User: The target is a YbjN domain-containing protein from Corynebacterium.

Target sequence: MTDTVTSPVAGPLEPLTQERLEAQLSGLNLQHFRNEEGLTVTAFPGMACFFEFAEIGCKITTRWLGLIESEEDTATVRLRANELNRFMPLVRTHPITRSDNSTIVLLEAPLFAPHGVTDGQLKAMLQFYFSTIHDLQRDLRKTLPHIADEMPPTGGSETTDADTTGTTEA

Starting nanobody, numbered sequentially along the chain: QVQLAESGGGLVQPGGSLRLSCSASGGFDSIFIVGWYRQAPGKQRELVASIISGGHTYTNYADSVKGRFTISRDNVEKRVYLEMNNLKPEDTAVYYCNARLLFGNYWGQGTQVTVSS

Predicted complex (target, then binder):
């Protein structure tokens, strides 16, 4: 299946604001809220996404919610993150090892818009970011399958009970 | 800093019910996932149930507890509950809550659940 994503980017350049970003999230049917620090938050199975605004843009940070607590798993994810960062340069996989030897994996990207962004551009940037973090999560789940077994299944990729494709056997 | 406290453990007969509670001393509104884990003597710690809250709510359950256990989050009381029904001797373990925020993982000290006839 050929997937060609071409969207005419139309409309005026407007400042990238939290309210405009939230409107785009709503238009994508993504529920969201503002946390106690005022950041916009949304989530998917296995991931929590944060949007932090600055004067010239927005930093998106997604926490992959896999619980990494061993030296072996930390070494594995660090090696894989290095490989992913070589091949997928627009969203960084950032493992951070804490003083308790657990490791947190962040998926990070900036949205720079010092002169504004159209609604079409903003939508396209968000769709790309979300598509990419879902791809990165799939890779992380393959990389650490015992951790993935303890995470919520991702939607759409779950087969129903080895069940039917309707009336036809495969 | 988040400090977690579990409560509600105890001794119960097979088929019985318990409700575990996990409370947080500050930072509750910044917690994105709470998981209940359990560890029996000599065994590895395992996930029991988790709840993600970030607009949508997503839950996950270990196969061994599906249909018997229910995880829920109460943002007014600032607690996460694990309702455990139809308890079996295999459910005997220390139960821990774990809370994950953007930059932190926090564990409670655990509460003992013992299911014996």
């Amino acid at each position: 299946m050929t997937d060609t994503v071409t969207s005419p980017v139309a409309g005026p350049l407007e400042p990238l604001t939290q309210e405009r970003l939230e409107a785009q999230l709503s238009g994508l049917n993504l529920q969201h809220f503002r946390n106690e620090e005022g950041l916009t938050v949304t989530a998917f199975p296995g991931m929590a996404c944060f949007f932090e605004f600055a004067e010239i843009g927005c930093k998106i940070t997604t926490r992959w919610l896999g619980l990494i607590e061993s030296e072996e798993d930390t070494a594995t994810v660090r090696l894989r993150a290095n490989e992913l960062n070589r091949f997928m340069p627009l969203v960084r996989t950032h493992p951070i090892t804490r003083s308790d030897n657990s490791t947190i994996v962040l998926l990070e990207a900036p949205l720079f818009a010092p002169h504004g962004v159209t609604d079409g551009q903003l939508k396209a940037m968000l769709q790309f970011y979300f598509s990419t973090i879902h791809d990165l999560q799939r890779d992380l789940r393959k990389t650490l399958p015992h951790i993935a077994d303890e995470m919520p299944p991702t939607g759409g990729s779950e087969t129903t009970d080895a069940d039917t494709t309707g009336t036809t056997e495969a | 800093q988040v400090q977690l406290a579990e409560s509600g453990g105890g001794l119960v007969q097979p088929g019985g019910s318990l409700r575990l509670s996990c409370s947080a001393s500050g930072g509750f509104d910044s917690i994105f996932i709470v998981g209940w884990y359990r560890q029996a003597p000599g065994k590895q710690r395992e996930l029991v149930a988790s709840i993600i809250s970030g607009g949508h709510t997503y839950t996950n359950y270990a196969d061994s507890v599906k249909g018997r256990f229910t995880i829920s989050r109460d943002n007014v009381e600032k607690r996460v509950y694990l309702e455990m029904n139809n308890l079996k001797p295999e459910d005997t373990a220390v139960y821990y809550c774990n809370a994950r925020l953007l930059f932190g993982n926090y564990w409670g000290q655990g509460t003992q659940v013992t299911v014996s006839s």

Advisor: All structures described here, and every gain, loss or tie, are computational estimates rather than measurements.

User: What happens with F32P in CDR1 together with L102S in CDR3?

Advisor: The pair is strongly disfavored by the calculation. In the starting design, binder Phe32 rests against target Val41 and Ala48, and binder Leu102 against target Phe50. The variant has no reliable placement on the target. Both substitutions remove nonpolar surface, and proline also constrains the backbone, so either could be responsible. The starting design remains the parent.

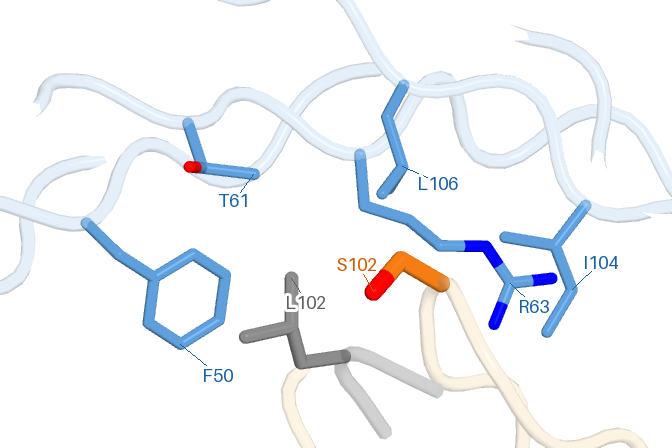
L102S near target Phe50, Thr61 and Arg63, overlaid on the parent's pose, with the old side chain gray, the new one orange and target residues blue. Each close-up shows one of several predicted models, with close polar atoms joined by dashes; the description keeps to bonds found in a majority of the models.

User: How about G55T in CDR2 with Y106W in CDR3?

Advisor: By the model, this variant is far less likely to bind, and it is dropped. Binder Gly55 only grazes target Gln31, His32 and Phe33, and binder Tyr106 only grazes target Arg98, yet the variant finds no convincing pose. Such light contacts do not explain the result, though a change in loop shape might.

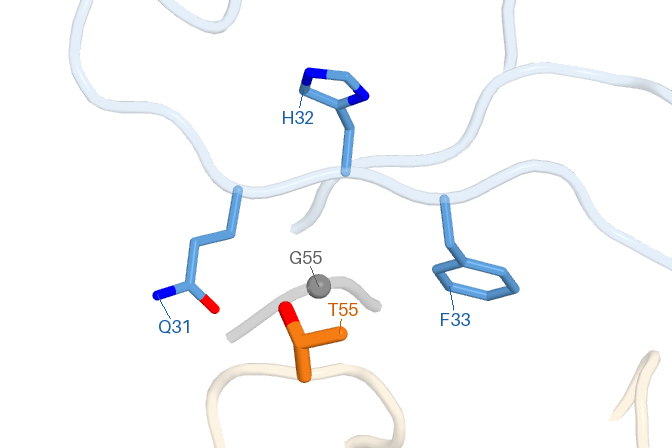
G55T, overlaid on the parent's pose, beside target Gln31, His32 and Phe33.

User: What do D29S in CDR1 and F103Y in CDR3 do?

Advisor: The calculation favors them, and this variant becomes the parent. Binder Asp29 sits close to target Glu36, pairing two negative charges, whereas Ser29 hydrogen-bonds to that glutamate. Binder Tyr103 keeps the phenylalanine's backbone hydrogen bond to target Arg98 and its contact with target Leu106. Relief of repulsion is a plausible explanation, although neither substitution is tested alone. The gain comes despite binder Tyr58 and Asn60 losing hydrogen bonds to the backbone of target Ala43 and Glu150, respectively.

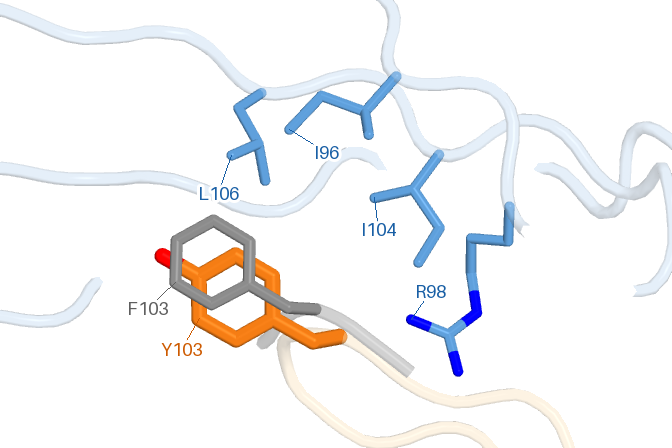
F103Y among target Ile96, Arg98, Ile104 and Leu106.

User: And G55N combined with R100I in CDR3?

Advisor: The model finds binding about as likely as before, so the parent stays. Binder Arg100 lies against target Arg63 and Leu67 and hydrogen-bonds to the backbone of target Leu65. Ile100 keeps only a nonpolar contact with Leu65, while binder Asn55 just brushes target Phe33. The pose shifts, bringing binder Leu47 onto target Pro152 but separating binder Tyr58 from target Pro45 and binder Asn105 from target Leu67. A positive charge at position 100 appears dispensable in this combination.

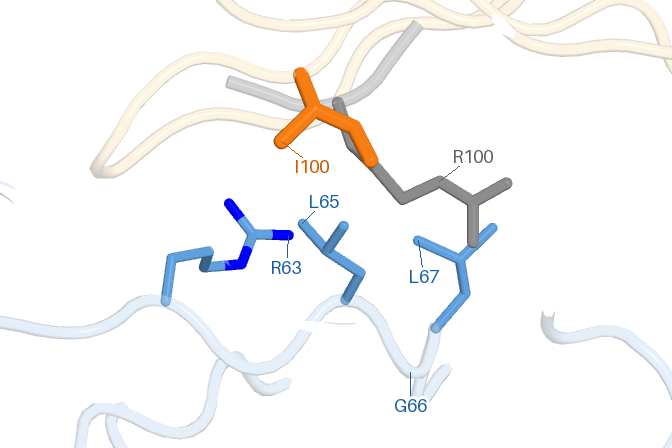
R100I beside target Arg63, Leu65 and Leu67.

User: The next step pairs F32E with G54L in CDR2. How does it fare?

Advisor: It is heavily disfavored by the calculation and is set aside. In the parent, binder Phe32 contacts target Val41, Ala48 and Phe50, and binder Gly54 forms a backbone-to-backbone hydrogen bond with target Ala43. No dependable complex emerges for the variant. Glutamate would put a charge into a nonpolar patch, and leucine adds bulk where the backbones approach closely, so both may contribute.

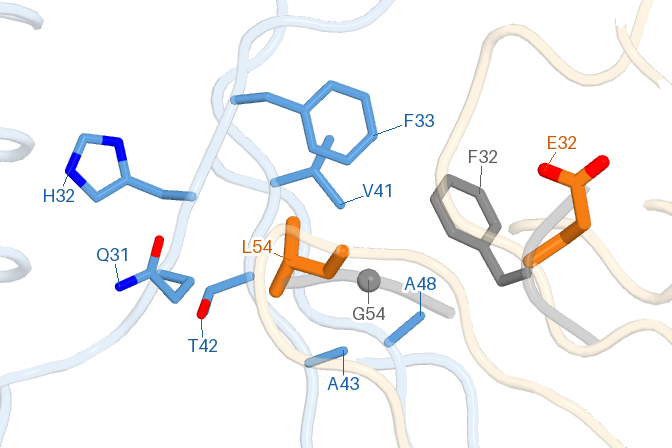
G54L and F32E near target Phe33, Val41, Ala43 and Ala48.

User: What about G55R with R100K?

Advisor: Binding becomes much less likely, by the model, and the parent is kept. Binder Lys100 touches target Leu65 and Leu67 but lacks the arginine's backbone hydrogen bond and its contact with target Arg63. Binder Arg55 hardly reaches target Phe33. The pose moves, with binder Asn105 leaving target Leu67 and new contacts appearing at target Thr61, Ile96 and Pro152. The lost hydrogen bond is an incomplete explanation, since the Ile100 variant lacks it too, and Arg55 may share the cost.

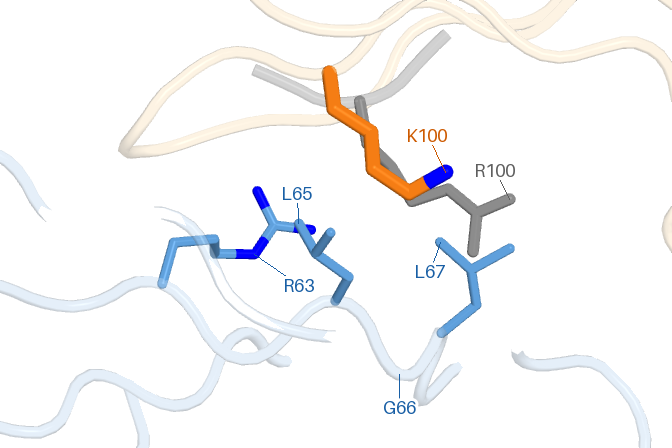
R100K beside target Arg63, Leu65 and Leu67.

User: What does N105D in CDR3 do on its own?

Advisor: The calculation disfavors it, so it is not kept. Binder Asn105 hydrogen-bonds to target Arg63 and Ser102 and touches target Leu67. Asp105 instead forms salt bridges with target Arg63 and Arg98 and leans on Arg98, while binder Trp107 loses its hydrogen bond to target Glu69. The charges are complementary, but in this parent the salt bridges apparently fail to repay what is given up.

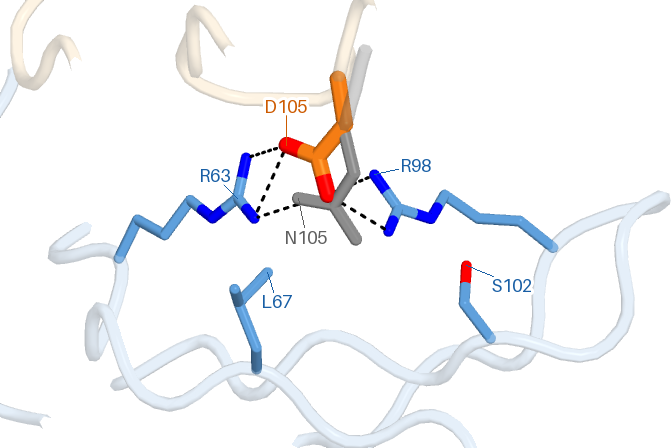
N105D among target Arg63, Leu67, Arg98 and Ser102.

User: And if N105D comes with L101G, also in CDR3?

Advisor: That variant is also less likely to bind than the parent, by the model, and is discarded. Binder Asp105 makes the same two salt bridges. Binder Gly101 preserves the leucine's hydrogen bond to target Arg63, as this uses the binder's backbone. Removing the side chain does not offset the aspartate's cost.

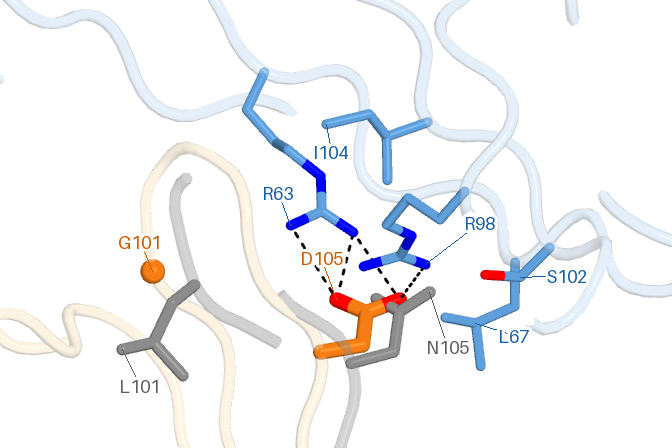
N105D and L101G near target Arg63, Arg98, Ser102 and Ile104.

User: How does L102E do alone?

Advisor: It is strongly disfavored by the calculation, leaving the parent in place. Binder Leu102 sits against target Phe50, and with glutamate there the model cannot settle on a pose. This single substitution suggests that the site needs a nonpolar side chain, probably because burying a carboxylate beside the ring is costly. The earlier variant containing Ser102 fits that reading.

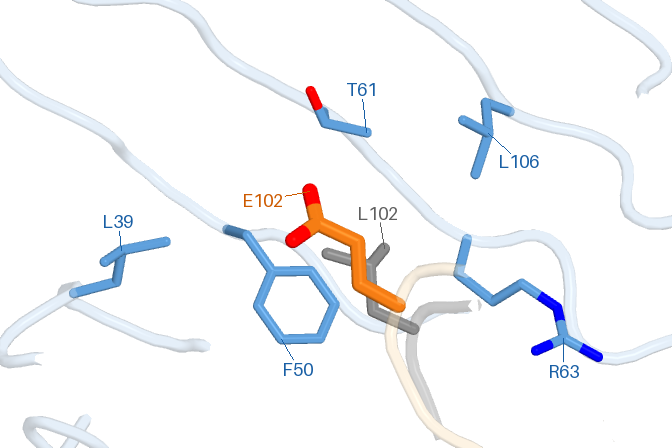
L102E near target Leu39, Phe50, Thr61, Arg63 and Leu106.

User: What comes of S30N in CDR1?

Advisor: The model makes this variant more likely to bind, and it is the new parent. Binder Ser30 skims target Glu36 and Glu37, and Asn30 extends that light contact to target Asn35. A longer, neutral polar side chain may suit this acidic edge, but no firm new interaction accounts for the gain.

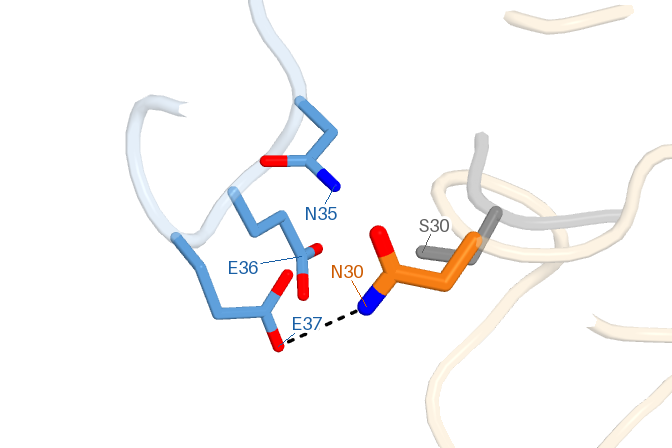
S30N beside target Asn35, Glu36 and Glu37.

User: Now I52V and G54L, both in CDR2?

Advisor: Together they are disfavored by the calculation, and neither is retained. Binder Ile52 contacts target Pro45, Leu65 and Pro152, whereas the shorter valine makes no lasting contact. Binder Leu54 trades the glycine's backbone hydrogen bond for packing against target Phe33, Val41 and Ala43, and binder Tyr58 loses target Phe44. Since a pose survives with Leu54 here, Glu32 may have been the larger problem in their earlier pairing.

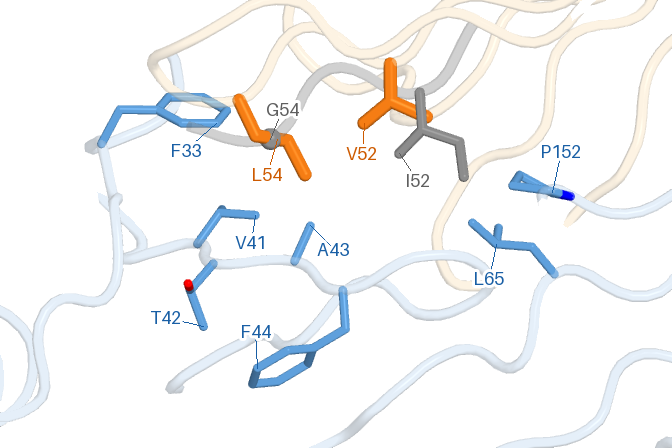
G54L and I52V near target Phe33, Val41, Ala43, Leu65 and Pro152.

User: What if I52V is paired with Y58S in CDR2?

Advisor: Binding is less likely, by the model, so the parent holds. Binder Val52 only brushes target Ala43, and binder Ser58 gives up the tyrosine's packing on target Phe44 and Pro45. Binder Asn60 also loses its hydrogen bond to the backbone of target Met151, and binder Arg100 trades packing on target Arg63 for Leu65. Both smaller side chains seem to leave this nonpolar surface underfilled, though their effects cannot be separated.

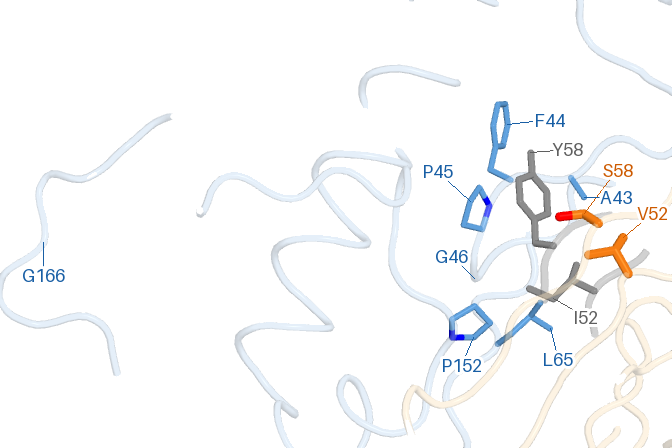
I52V and Y58S near target Ala43, Phe44, Pro45 and Leu65.

User: How about I52L with its neighbor S53N?

Advisor: This pair is favored by the calculation and is carried forward. Binder Leu52 keeps target Leu65 and contacts Ala43 in place of Pro45 and Pro152. Binder Asn53, like the serine, only grazes target Phe33. Nearby, binder Phe32 exchanges target Phe33 for Leu65, and binder Leu47 gains a backbone hydrogen bond to target Glu150. Leucine's different branching may improve the fit, but the credit belongs to the pair.

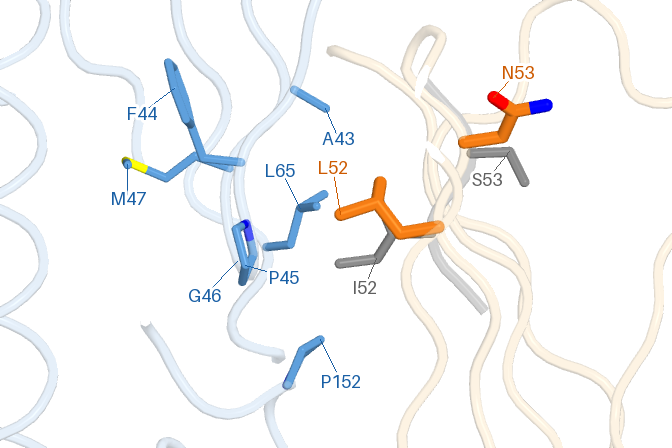
I52L from the I52L and S53N pair, near target Ala43, Pro45, Leu65 and Pro152.

User: What do L52W and H56N in CDR2 do to that parent?

Advisor: They make binding far less likely, by the model, and are dropped. Binder Trp52 touches target Ala43 but loses Leu65, and binder Asn56 retains little of the histidine's contact with target Gln31. Binder Leu47, Tyr58 and Arg100 also lose interactions with target Glu150, Phe44 and Arg63, respectively, although binder Leu102 gains a backbone hydrogen bond to Arg63. Tryptophan may be too bulky here, and losing the histidine could add to the cost.

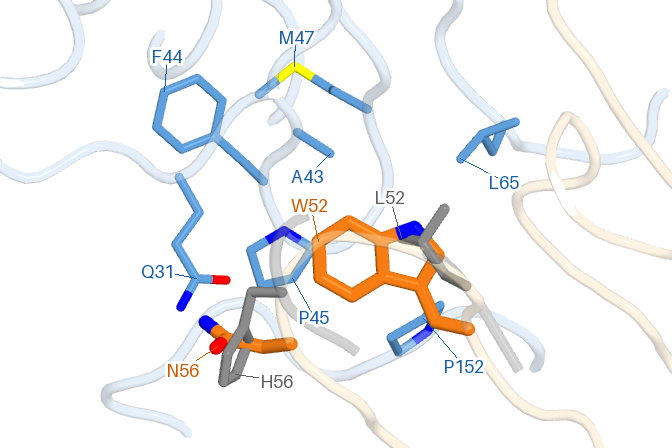
L52W and H56N near target Gln31, Ala43, Pro45 and Leu65.

User: What is the effect of R100E alone?

Advisor: The calculation disfavors it by a wide margin, so Arg100 stays. Binder Glu100 forms a salt bridge with target Arg63 but loses the arginine's packing and its hydrogen bond to the backbone of target Leu65. Binder Leu47, Asn60 and Asn105 lose hydrogen bonds too, while binder Leu102 gains one. Given the tolerated Ile100 variant, an acid probably suits the neighboring target leucines poorly, even with a countercharge available.

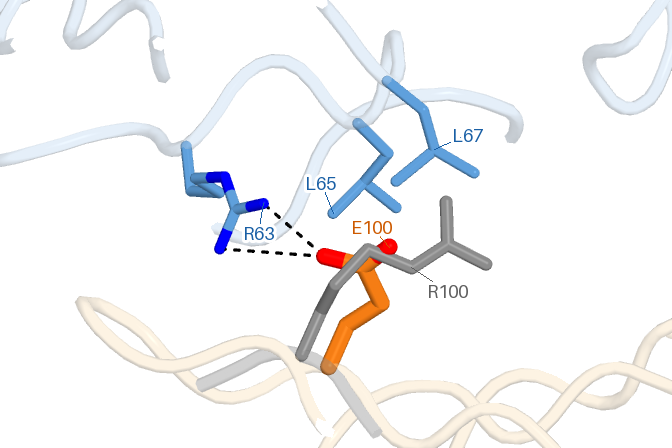
R100E beside target Arg63, Leu65 and Leu67.

User: And L101R together with N105D?

Advisor: By the model, this variant is more likely to bind, and it becomes the parent. Binder Arg101 keeps the backbone hydrogen bond to target Arg63. Binder Asp105 replaces the asparagine's hydrogen bond to Arg63 and contact with target Leu67 with salt bridges to Arg63 and Arg98. Binder Asn30 and Tyr58 gain hydrogen bonds to the backbone of target Glu36 and Ala43, respectively, while binder Asn60 loses its bond to target Met151. The same salt bridges appear in the disfavored Asp105 variants, so the difference may come from Arg101 or from the substitutions adopted since.

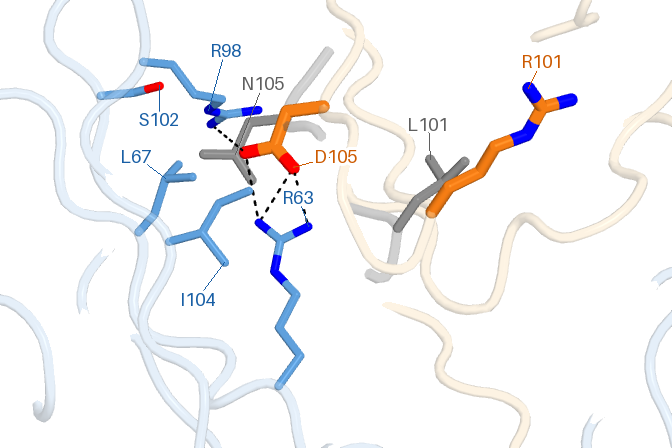
N105D and L101R near target Arg63, Arg98, Ser102 and Ile104.

User: What happens with R100E plus R101I?

Advisor: The pair is sharply disfavored by the calculation and is not kept. In the parent, binder Arg100 contacts target Arg63, Leu65 and Leu67, despite sharing Arg63's charge, and binder Arg101 holds Arg63 through its backbone. The variant yields no trustworthy pose. This agrees with the result for R100E alone, leaving the share of Ile101 uncertain.

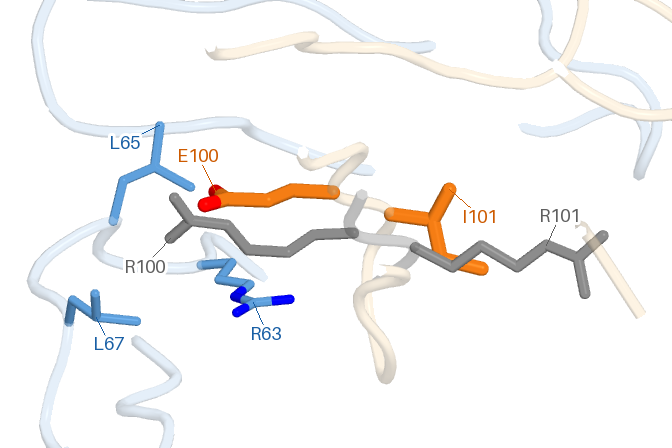
R100E and R101I near target Arg63, Leu65 and Leu67.

User: Which design is best overall, and what does this target want from a binder?

Advisor: The best carries D29S, S30N, I52L, S53N, L101R, F103Y and N105D. By the model it is far more likely to bind than the start, and its interface is predicted with confidence.

Its sequence: QVQLAESGGGLVQPGGSLRLSCSASGGFSNIFIVGWYRQAPGKQRELVASILNGGHTYTNYADSVKGRFTISRDNVEKRVYLEMNNLKPEDTAVYYCNARRLYGDYWGQGTQVTVSS

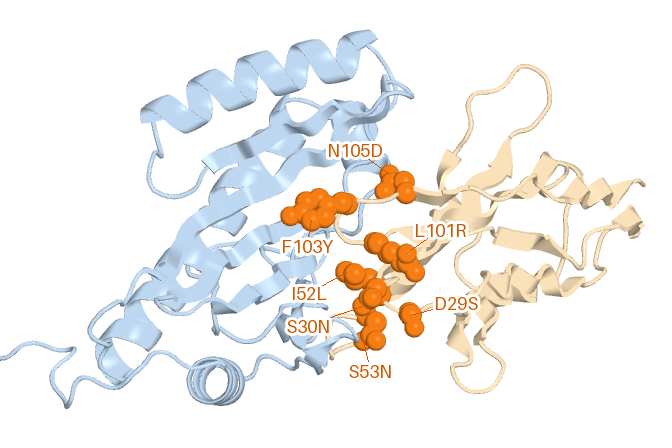
The whole final complex, with the target pale blue, the binder pale orange and side chains that differ from the start as orange spheres.

The predictions favor a nonpolar core, with binder Phe32 and Leu102 against target Phe50, a medium-sized Leu52 against target Ala43 and Leu65, and aromatic Tyr58 over target Phe44 and Pro45. Binder Tyr103 covers target Leu106, and framework Arg45 pairs with target Glu69.

Near target Glu36 and Glu37, they favor neutral polar residues such as binder Ser29 and Asn30. Binder Arg100 offers both packing and a hydrogen bond to the backbone of target Leu65, though isoleucine is tolerated alongside Asn55. Binder Asp105, bridging target Arg63 and Arg98, is favored only in the later design with Arg101.

They argue against glutamate at binder positions 100 and 102. With less certainty, since those substitutions come in pairs, they also argue against replacing Phe32 or Gly54, shrinking Tyr58, or putting valine or tryptophan at position 52. On this target, a new salt bridge alone is not enough to improve predicted binding.